# Minibinder interface with ribosomal protein uS15c

The binder covers a mostly helical face of small ribosomal subunit protein uS15c from Physcomitrium patens. Leucines and a valine form a nonpolar patch on this face, bordered by lysines, arginines and a few loop residues.

Target sequence: MSKKLFIGSSLLSKEQTGSVEFQISHLTNRVLKLTDHLKFHDKDYSSQRGLLKILGKRKRLLSYLSKTNLTSYETLINKLNIRKLKNR

Starting minibinder, 71 residues: HREVERLAGEAEAVIEAGELGQAPFYLLLERMAREAESEEEREAYGRLIHAFMARVLRYVEENVLAEYLNQ

This is the structural model for those sequences.
């Protein structure tokens, strides 16, 4: 029983990010921090690449959530103030 | 300089398609700048990279922050 309760970084990452919702929330926070950082460090190329990578991962997770759990998707984008419907 | 203009047009499509193609496109622009034949061409790619990142940051403000709900 105790062996299945591994609290290493890998397991902790999965348990705390065991929901796609948590991963999306975490990635959203990282995007915001990187965006703010790049306003003052616009030639930080590794941060530019990092931002683009997590944007893509976040979008893939949002797409996945919208297909597997629409109710959770709608709750999450409302909570994060993400535009789910484009009025354009 | 004709190549730069074509890629600038593709950059717009990449931004419109969302987040999935942005990293590969950024890396392409970086390579084009490194392999540029002239200083003018290199500087043009640098400007395109700068403009692309500015659009990415604006995309983030509009779609990740989603402040529409406070409008």
């Amino acid at each position: 029983m105790s062996k299945k309760l591994f609290i290493g970084s890998s397991l902790l990452s999965k348990e705390q990010t065991g929901s796609v919702e948590f991963q999306i929330s975490h990635l959203t926070n990282r995007v915001l921090k990187l965006t703010d950082h790049l306003k003052f460090h616009d030639k930080d190329y590794s941060s530019q690449r990092g931002l683009l990578k997590i944007l893509g991962k976040r979008k893939r997770l949002l797409s996945y959530l919208s297909k597997t759990n629409l109710t959770s998707y709608e709750t999450l984008i409302n909570k994060l103030n993400i535009r789910k419907l484009k009025n354009r | 300089h004709r190549e730069v203009e074509r890629l600038a047009g593709e950059a717009e499509a990449v931004i419109e398609a969302g987040e999935l193609g942005q990293a590969p496109f950024y890396l392409l622009l970086e390579r084009m700048a490194r392999e540029a034949e002239s200083e003018e061409e290199r500087e043009a790619y640098g400007r395109l990279i700068h403009a692309f990142m500015a659009r990415v940051l604006r995309y983030v403000e509009e779609n990740v922050l989603a402040e529409y709900l406070n409008q």

Binder helix 2 lies along the target from Q48 to R60, while helix 3 covers the stretch from V31 to K39 and also reaches target L52 and L55. All structures and changes in binding described here are computed predictions, not experimental observations. Each candidate is made from, and compared with, the best design so far, called the incumbent.

## Helix 2 and the C-terminal loop

L20Y, in binder helix 2, leaves predicted affinity about the same. The leucine rests against target G56, K59 and R60, whereas the tyrosine only grazes target L52. The binder shifts, and the backbone of its Y68 gains a hydrogen bond to target N81, which may offset the loss. L20 stays.

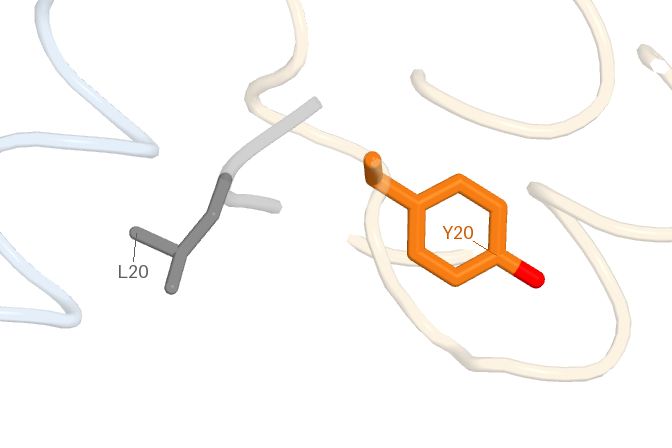
L20Y, with the old binder laid onto the new pose, the old side chain in gray and the new in orange; target residues, blue in close-ups, are too distant to be drawn here. Only one of the repeated predictions is pictured each time, with dashes for its possible hydrogen bonds; the text counts only contacts that most of the models share.

Y26N with A66G comes out behind in the prediction. Binder Y26 hydrogen-bonds to target Q48 and lies across Q48, R49 and L52, but asparagine offers only a hydrogen bond to R49. In the shifted pose, binder F25 moves onto the target, while the salt bridge from binder E30 to target R49 is among the contacts lost. The missing ring is a plausible cause, though A66G also removes light contacts with target L80, I82 and R83.

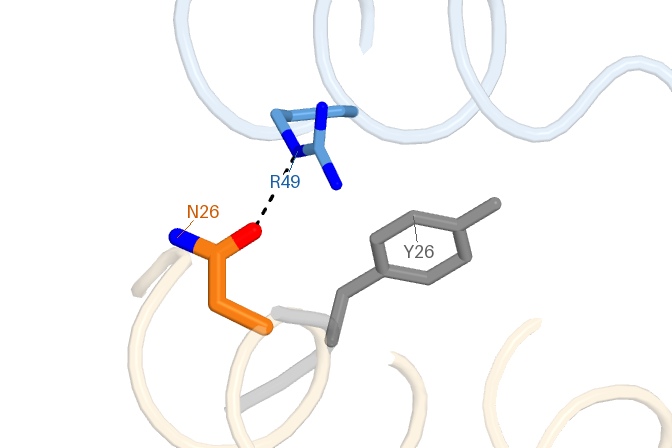
Y26N beside target R49, with the old binder laid onto the new pose.

Pairing L20F with L65K makes no appreciable difference to the prediction, and neither is kept. F20 trades the leucine's partners for target L55, and K65, in the binder's C-terminal loop, leaves target L32 for N81. Both positions seem able to find other contacts, although opposing effects could be cancelling.

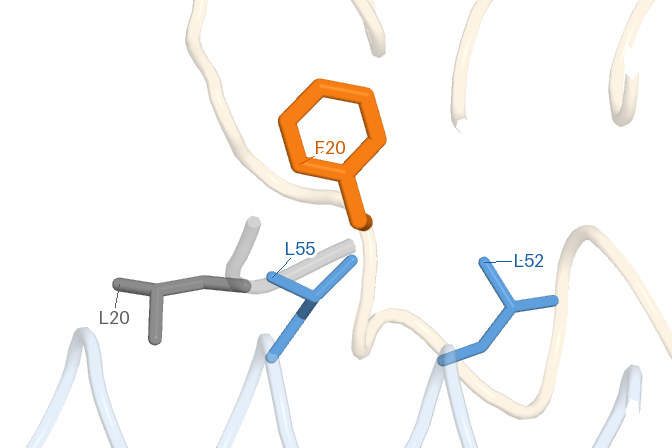
L20F near target L52 and L55, with the old binder laid onto the new pose.

## The middle of the interface

With L57W, predicted affinity decreases sharply. Binder L57, on helix 3, fits against target T35 and L38, and with tryptophan there the binder cannot be placed reliably. The double ring is probably too large for the space.

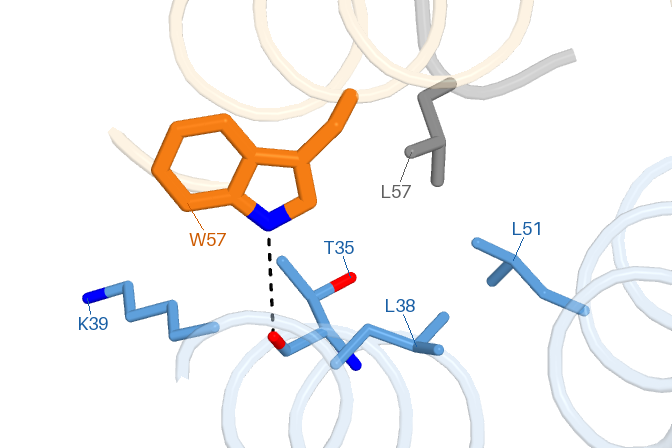
L57W among target T35, L38, K39 and L51.

The V60M candidate comes out far behind in the prediction. Binder V60 sits between target V31, T35 and L55, and the methionine version has no dependable bound arrangement. Both side chains are nonpolar, which suggests that valine's short, branched shape matters.

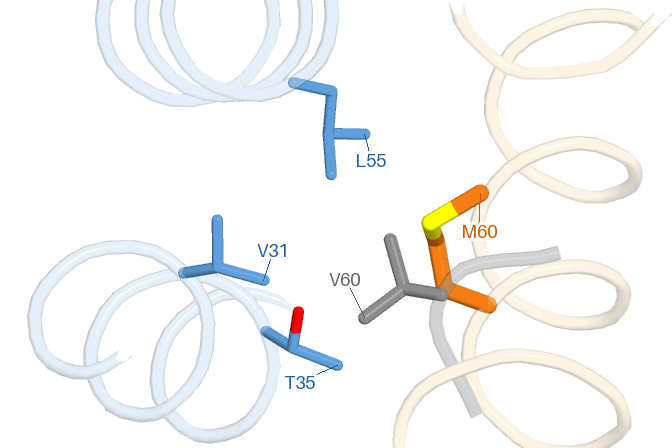
V60M with target V31, T35 and L55.

Y26T decreases predicted affinity. Threonine has a hydroxyl but lacks the reach and flat surface that binder Y26 presents to target Q48, R49 and L52. The pose is too uncertain to assign new contacts, but both small polar replacements are consistent with a need for the ring.

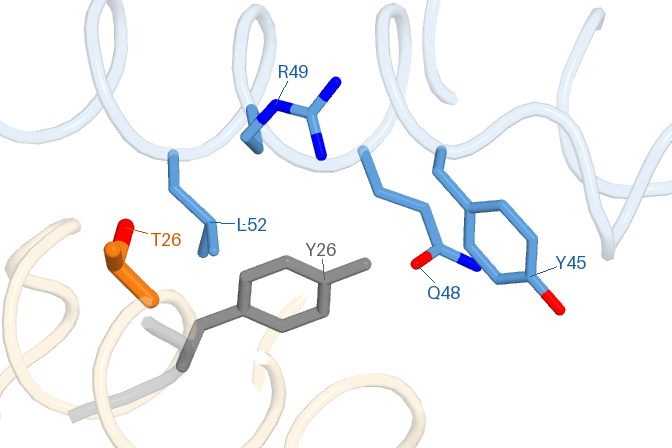
Y26T laid onto the earlier design's pose, with target Y45, Q48, R49 and L52.

## The start of helix 2

E19P increases predicted affinity and becomes the incumbent. Binder E19 touches target L55 and K59 and forms a salt bridge with R58. Proline gives up the bridge but keeps the other contacts as the pose shifts. Its rigid ring is often well suited to the first turn of a helix, so it may steady helix 2 while offering target L55 a nonpolar neighbor.

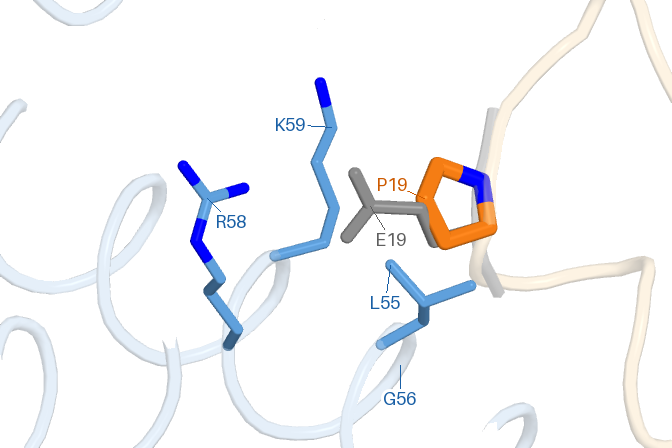
E19P with target L55, G56, R58 and K59.

## Helix 3 and the end of helix 1

Together, E16W and V64A cause a large decrease in predicted affinity. Binder position 16, on helix 1, has no lasting target contact with either side chain. In the incumbent, V64 leans on target R58, while alanine only brushes target L32 and N81 in a shifted pose. Lost packing is the visible change, but an indirect effect of the tryptophan cannot be excluded.

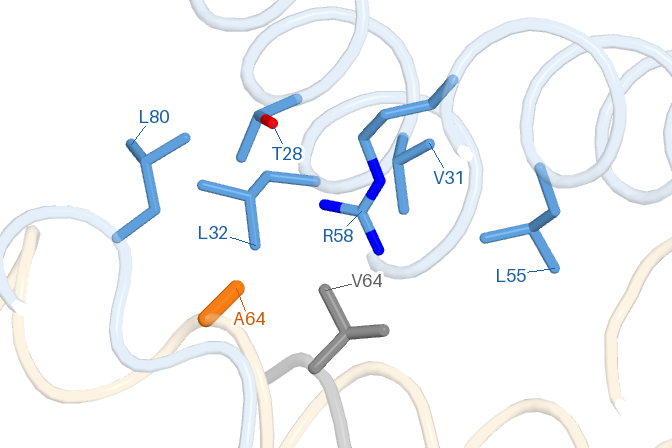
V64A with target T28, V31, L32, L55, R58 and L80.

V60Y with N63D falls far behind in the prediction. Binder N63 has no regular partner on the target, V60 occupies the niche at target V31, T35 and L55, and the candidate yields no trustworthy complex. Crowding by tyrosine would agree with the methionine result, though the aspartate's share is unknown.

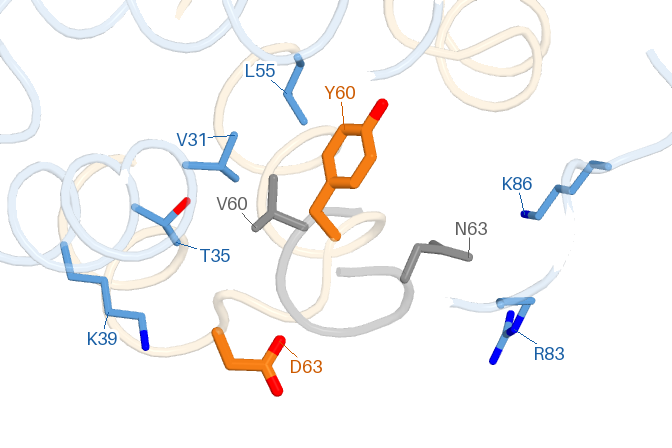
V60Y and N63D laid onto the earlier design's pose, with target V31, T35, K39, L55, R83 and K86.

For V56W, the decrease in predicted affinity is large. Binder V56 makes a nonpolar contact with target L52, and with tryptophan the binder's placement becomes uncertain. A bulky ring here probably holds the helices apart.

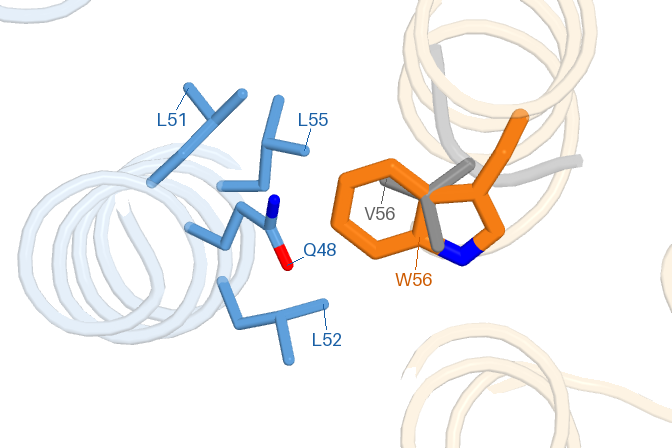
V56W with target Q48, L51, L52 and L55.

E16Q comes out about level in the prediction and is not carried forward. The pose shifts, but neither side chain holds a contact with the target, so the charge at binder position 16 appears to matter little.

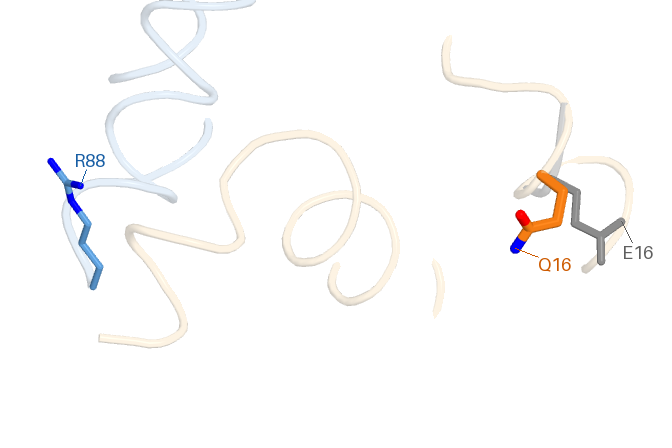
E16Q with target R88.

L57A decreases predicted affinity steeply. Alanine removes most of the side chain that meets target T35 and L38, and no clear binding mode emerges. Taken with L57W, this suggests that the site needs a medium-sized residue that fills it without crowding.

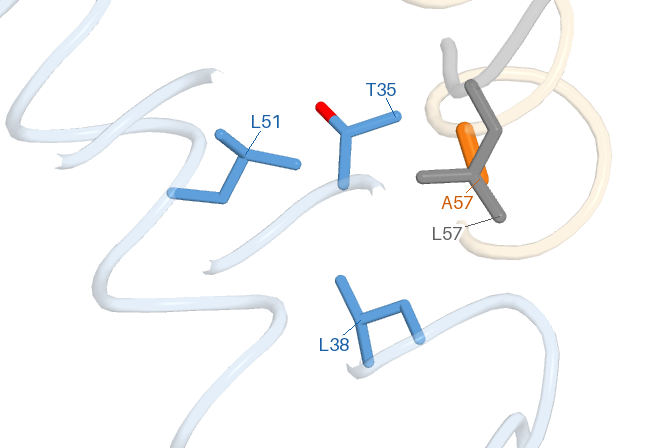
L57A with target T35, L38 and L51.

The substitution E61Y puts the design far behind in the prediction. Binder E61 forms a salt bridge with target K39, which neutral tyrosine cannot reproduce, and the candidate has no well-defined pose. The charge pair may help position helix 3 in this incumbent.

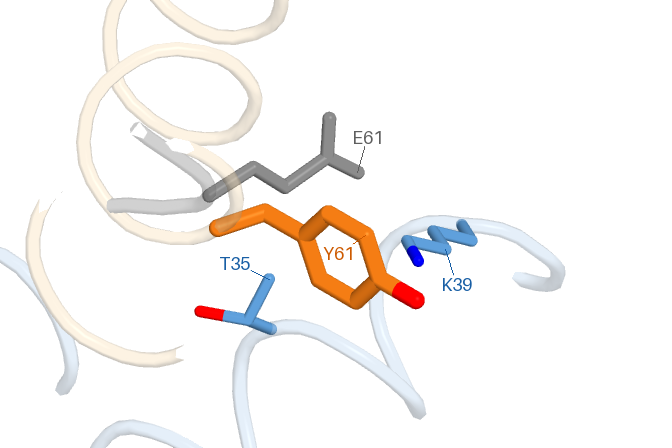
E61Y laid onto the earlier design's pose, with target T35 and K39.

When E61M is combined with A66P, predicted affinity decreases greatly and the binder's position is again unresolved. Methionine cannot pair with the charge of target K39 either. Binder A66 has no stable target contact in the incumbent, but proline could restrict the loop, so the loss cannot be assigned to one substitution.

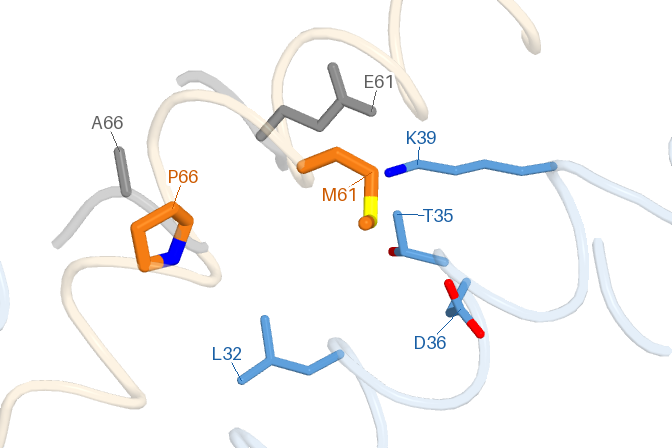
E61M and A66P laid onto the earlier design's pose, with target L32, T35, D36 and K39.

## Helix 1 and the C-terminal loop

A11I with E67G comes out ahead in the prediction, and both join P19 in the incumbent. Binder position 11 makes no persistent target contact before or after, and G67 drops the glutamate's faint contact with target N81. The pose shifts and binder L65 gains contact with target V31. Better packing within the binder or a more flexible loop could be responsible, but contacts at the substituted positions do not explain the gain.

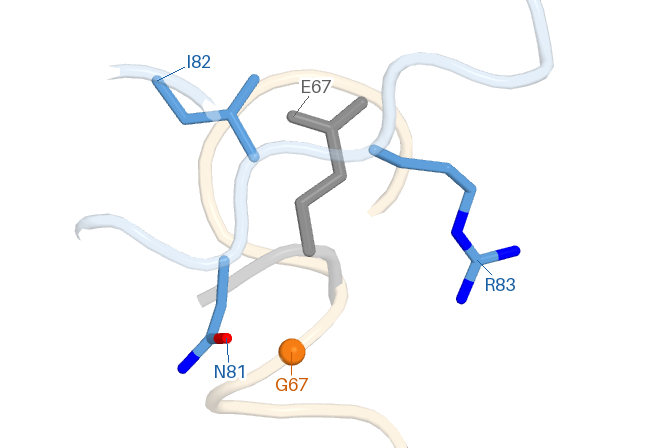
E67G near target N81, I82 and R83.

## The target helix from Y45 onward

Q22F with G46Y increases predicted affinity, and this candidate becomes the incumbent. Binder Q22 only skims target L52 and L55, whereas phenylalanine settles against both leucines. On helix 3, Y46 reaches target Y45, where glycine has no regular contact. Either ring could help by burying nonpolar surface, and neither is tested alone.

Elsewhere, binder V60 regains contact with target T35. Binder A23 loses target L52, binder L57 loses target L38, and the salt bridge from E61 to target K39 disappears, so that bridge seems dispensable in this background.

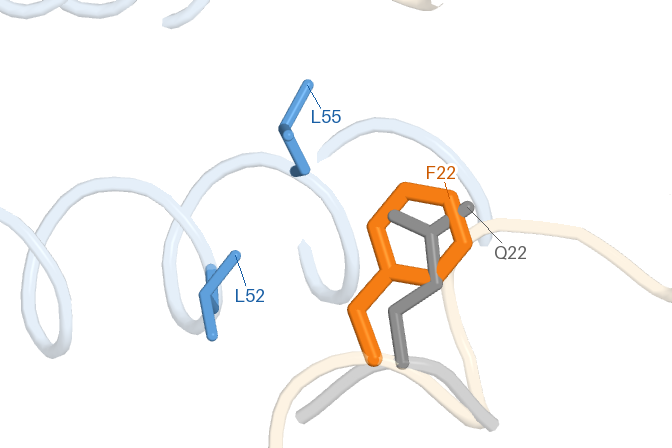
Q22F with target L52 and L55.

L20R with Y68S leaves predicted affinity essentially unchanged, and the incumbent stands. Binder R20 keeps contact with target K59 and R60, loses G56 and adds a hydrogen bond to target S63. Binder Y68 lies against target N81 and R83, while serine makes only glancing contact with target I77 and N81. A gain at one site may balance a loss at the other, or both may matter little.

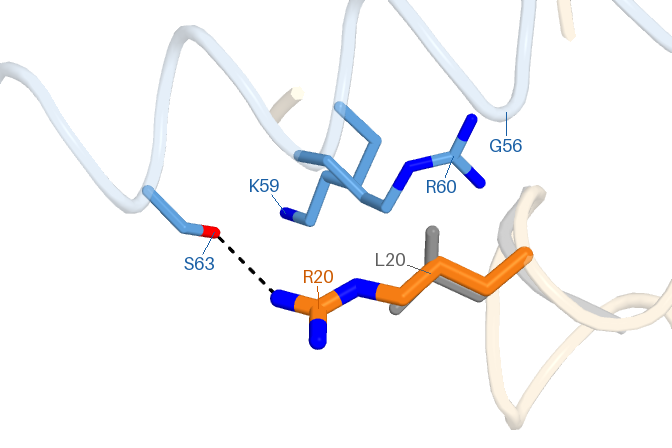
L20R with target G56, K59, R60 and S63.

## The whole interface

The best design carries A11I, E19P, Q22F, G46Y and E67G. It comes out far ahead of the starting design in the prediction, and its interface is modelled with confidence.

Final sequence: HREVERLAGEIEAVIEAGPLGFAPFYLLLERMAREAESEEEREAYYRLIHAFMARVLRYVEENVLAGYLNQ

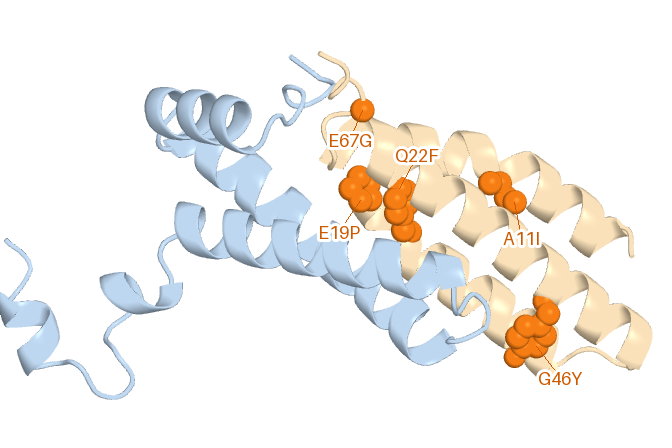
The final complex, with the target in pale blue, the binder in pale orange and the side chains that differ from the start as orange spheres.

## What this surface wants from a binder

The predictions favor closely fitted aliphatic side chains on binder helix 3: V56 against target L52, L57 against T35, and V60 between V31, T35 and L55. Larger residues at these positions are disfavored, as is alanine at 57. Binder V64, against target R58, also looks worth keeping, though it is changed only in a pair.

Around this core, the favored design places aromatic rings: binder Y26 across target Q48, R49 and L52, F22 on the target leucines, and Y46 on target Y45, the last two supported only jointly. Proline is preferred to glutamate at binder position 19, and I11 with G67 helps as a pair without steady target contact.

Polar contacts complete the modelled interface. Binder E30 pairs with target R49, and binder H50 hydrogen-bonds to target Y45 and the D42 backbone, although neither position is varied. Glutamate remains the best-supported choice at binder position 61, even without its salt bridge in the final model, while position 20 appears tolerant. Overall, the predictions favor adding nonpolar contact around the core and avoiding extra bulk within it, small polar residues at 26, and large uncharged residues at 61.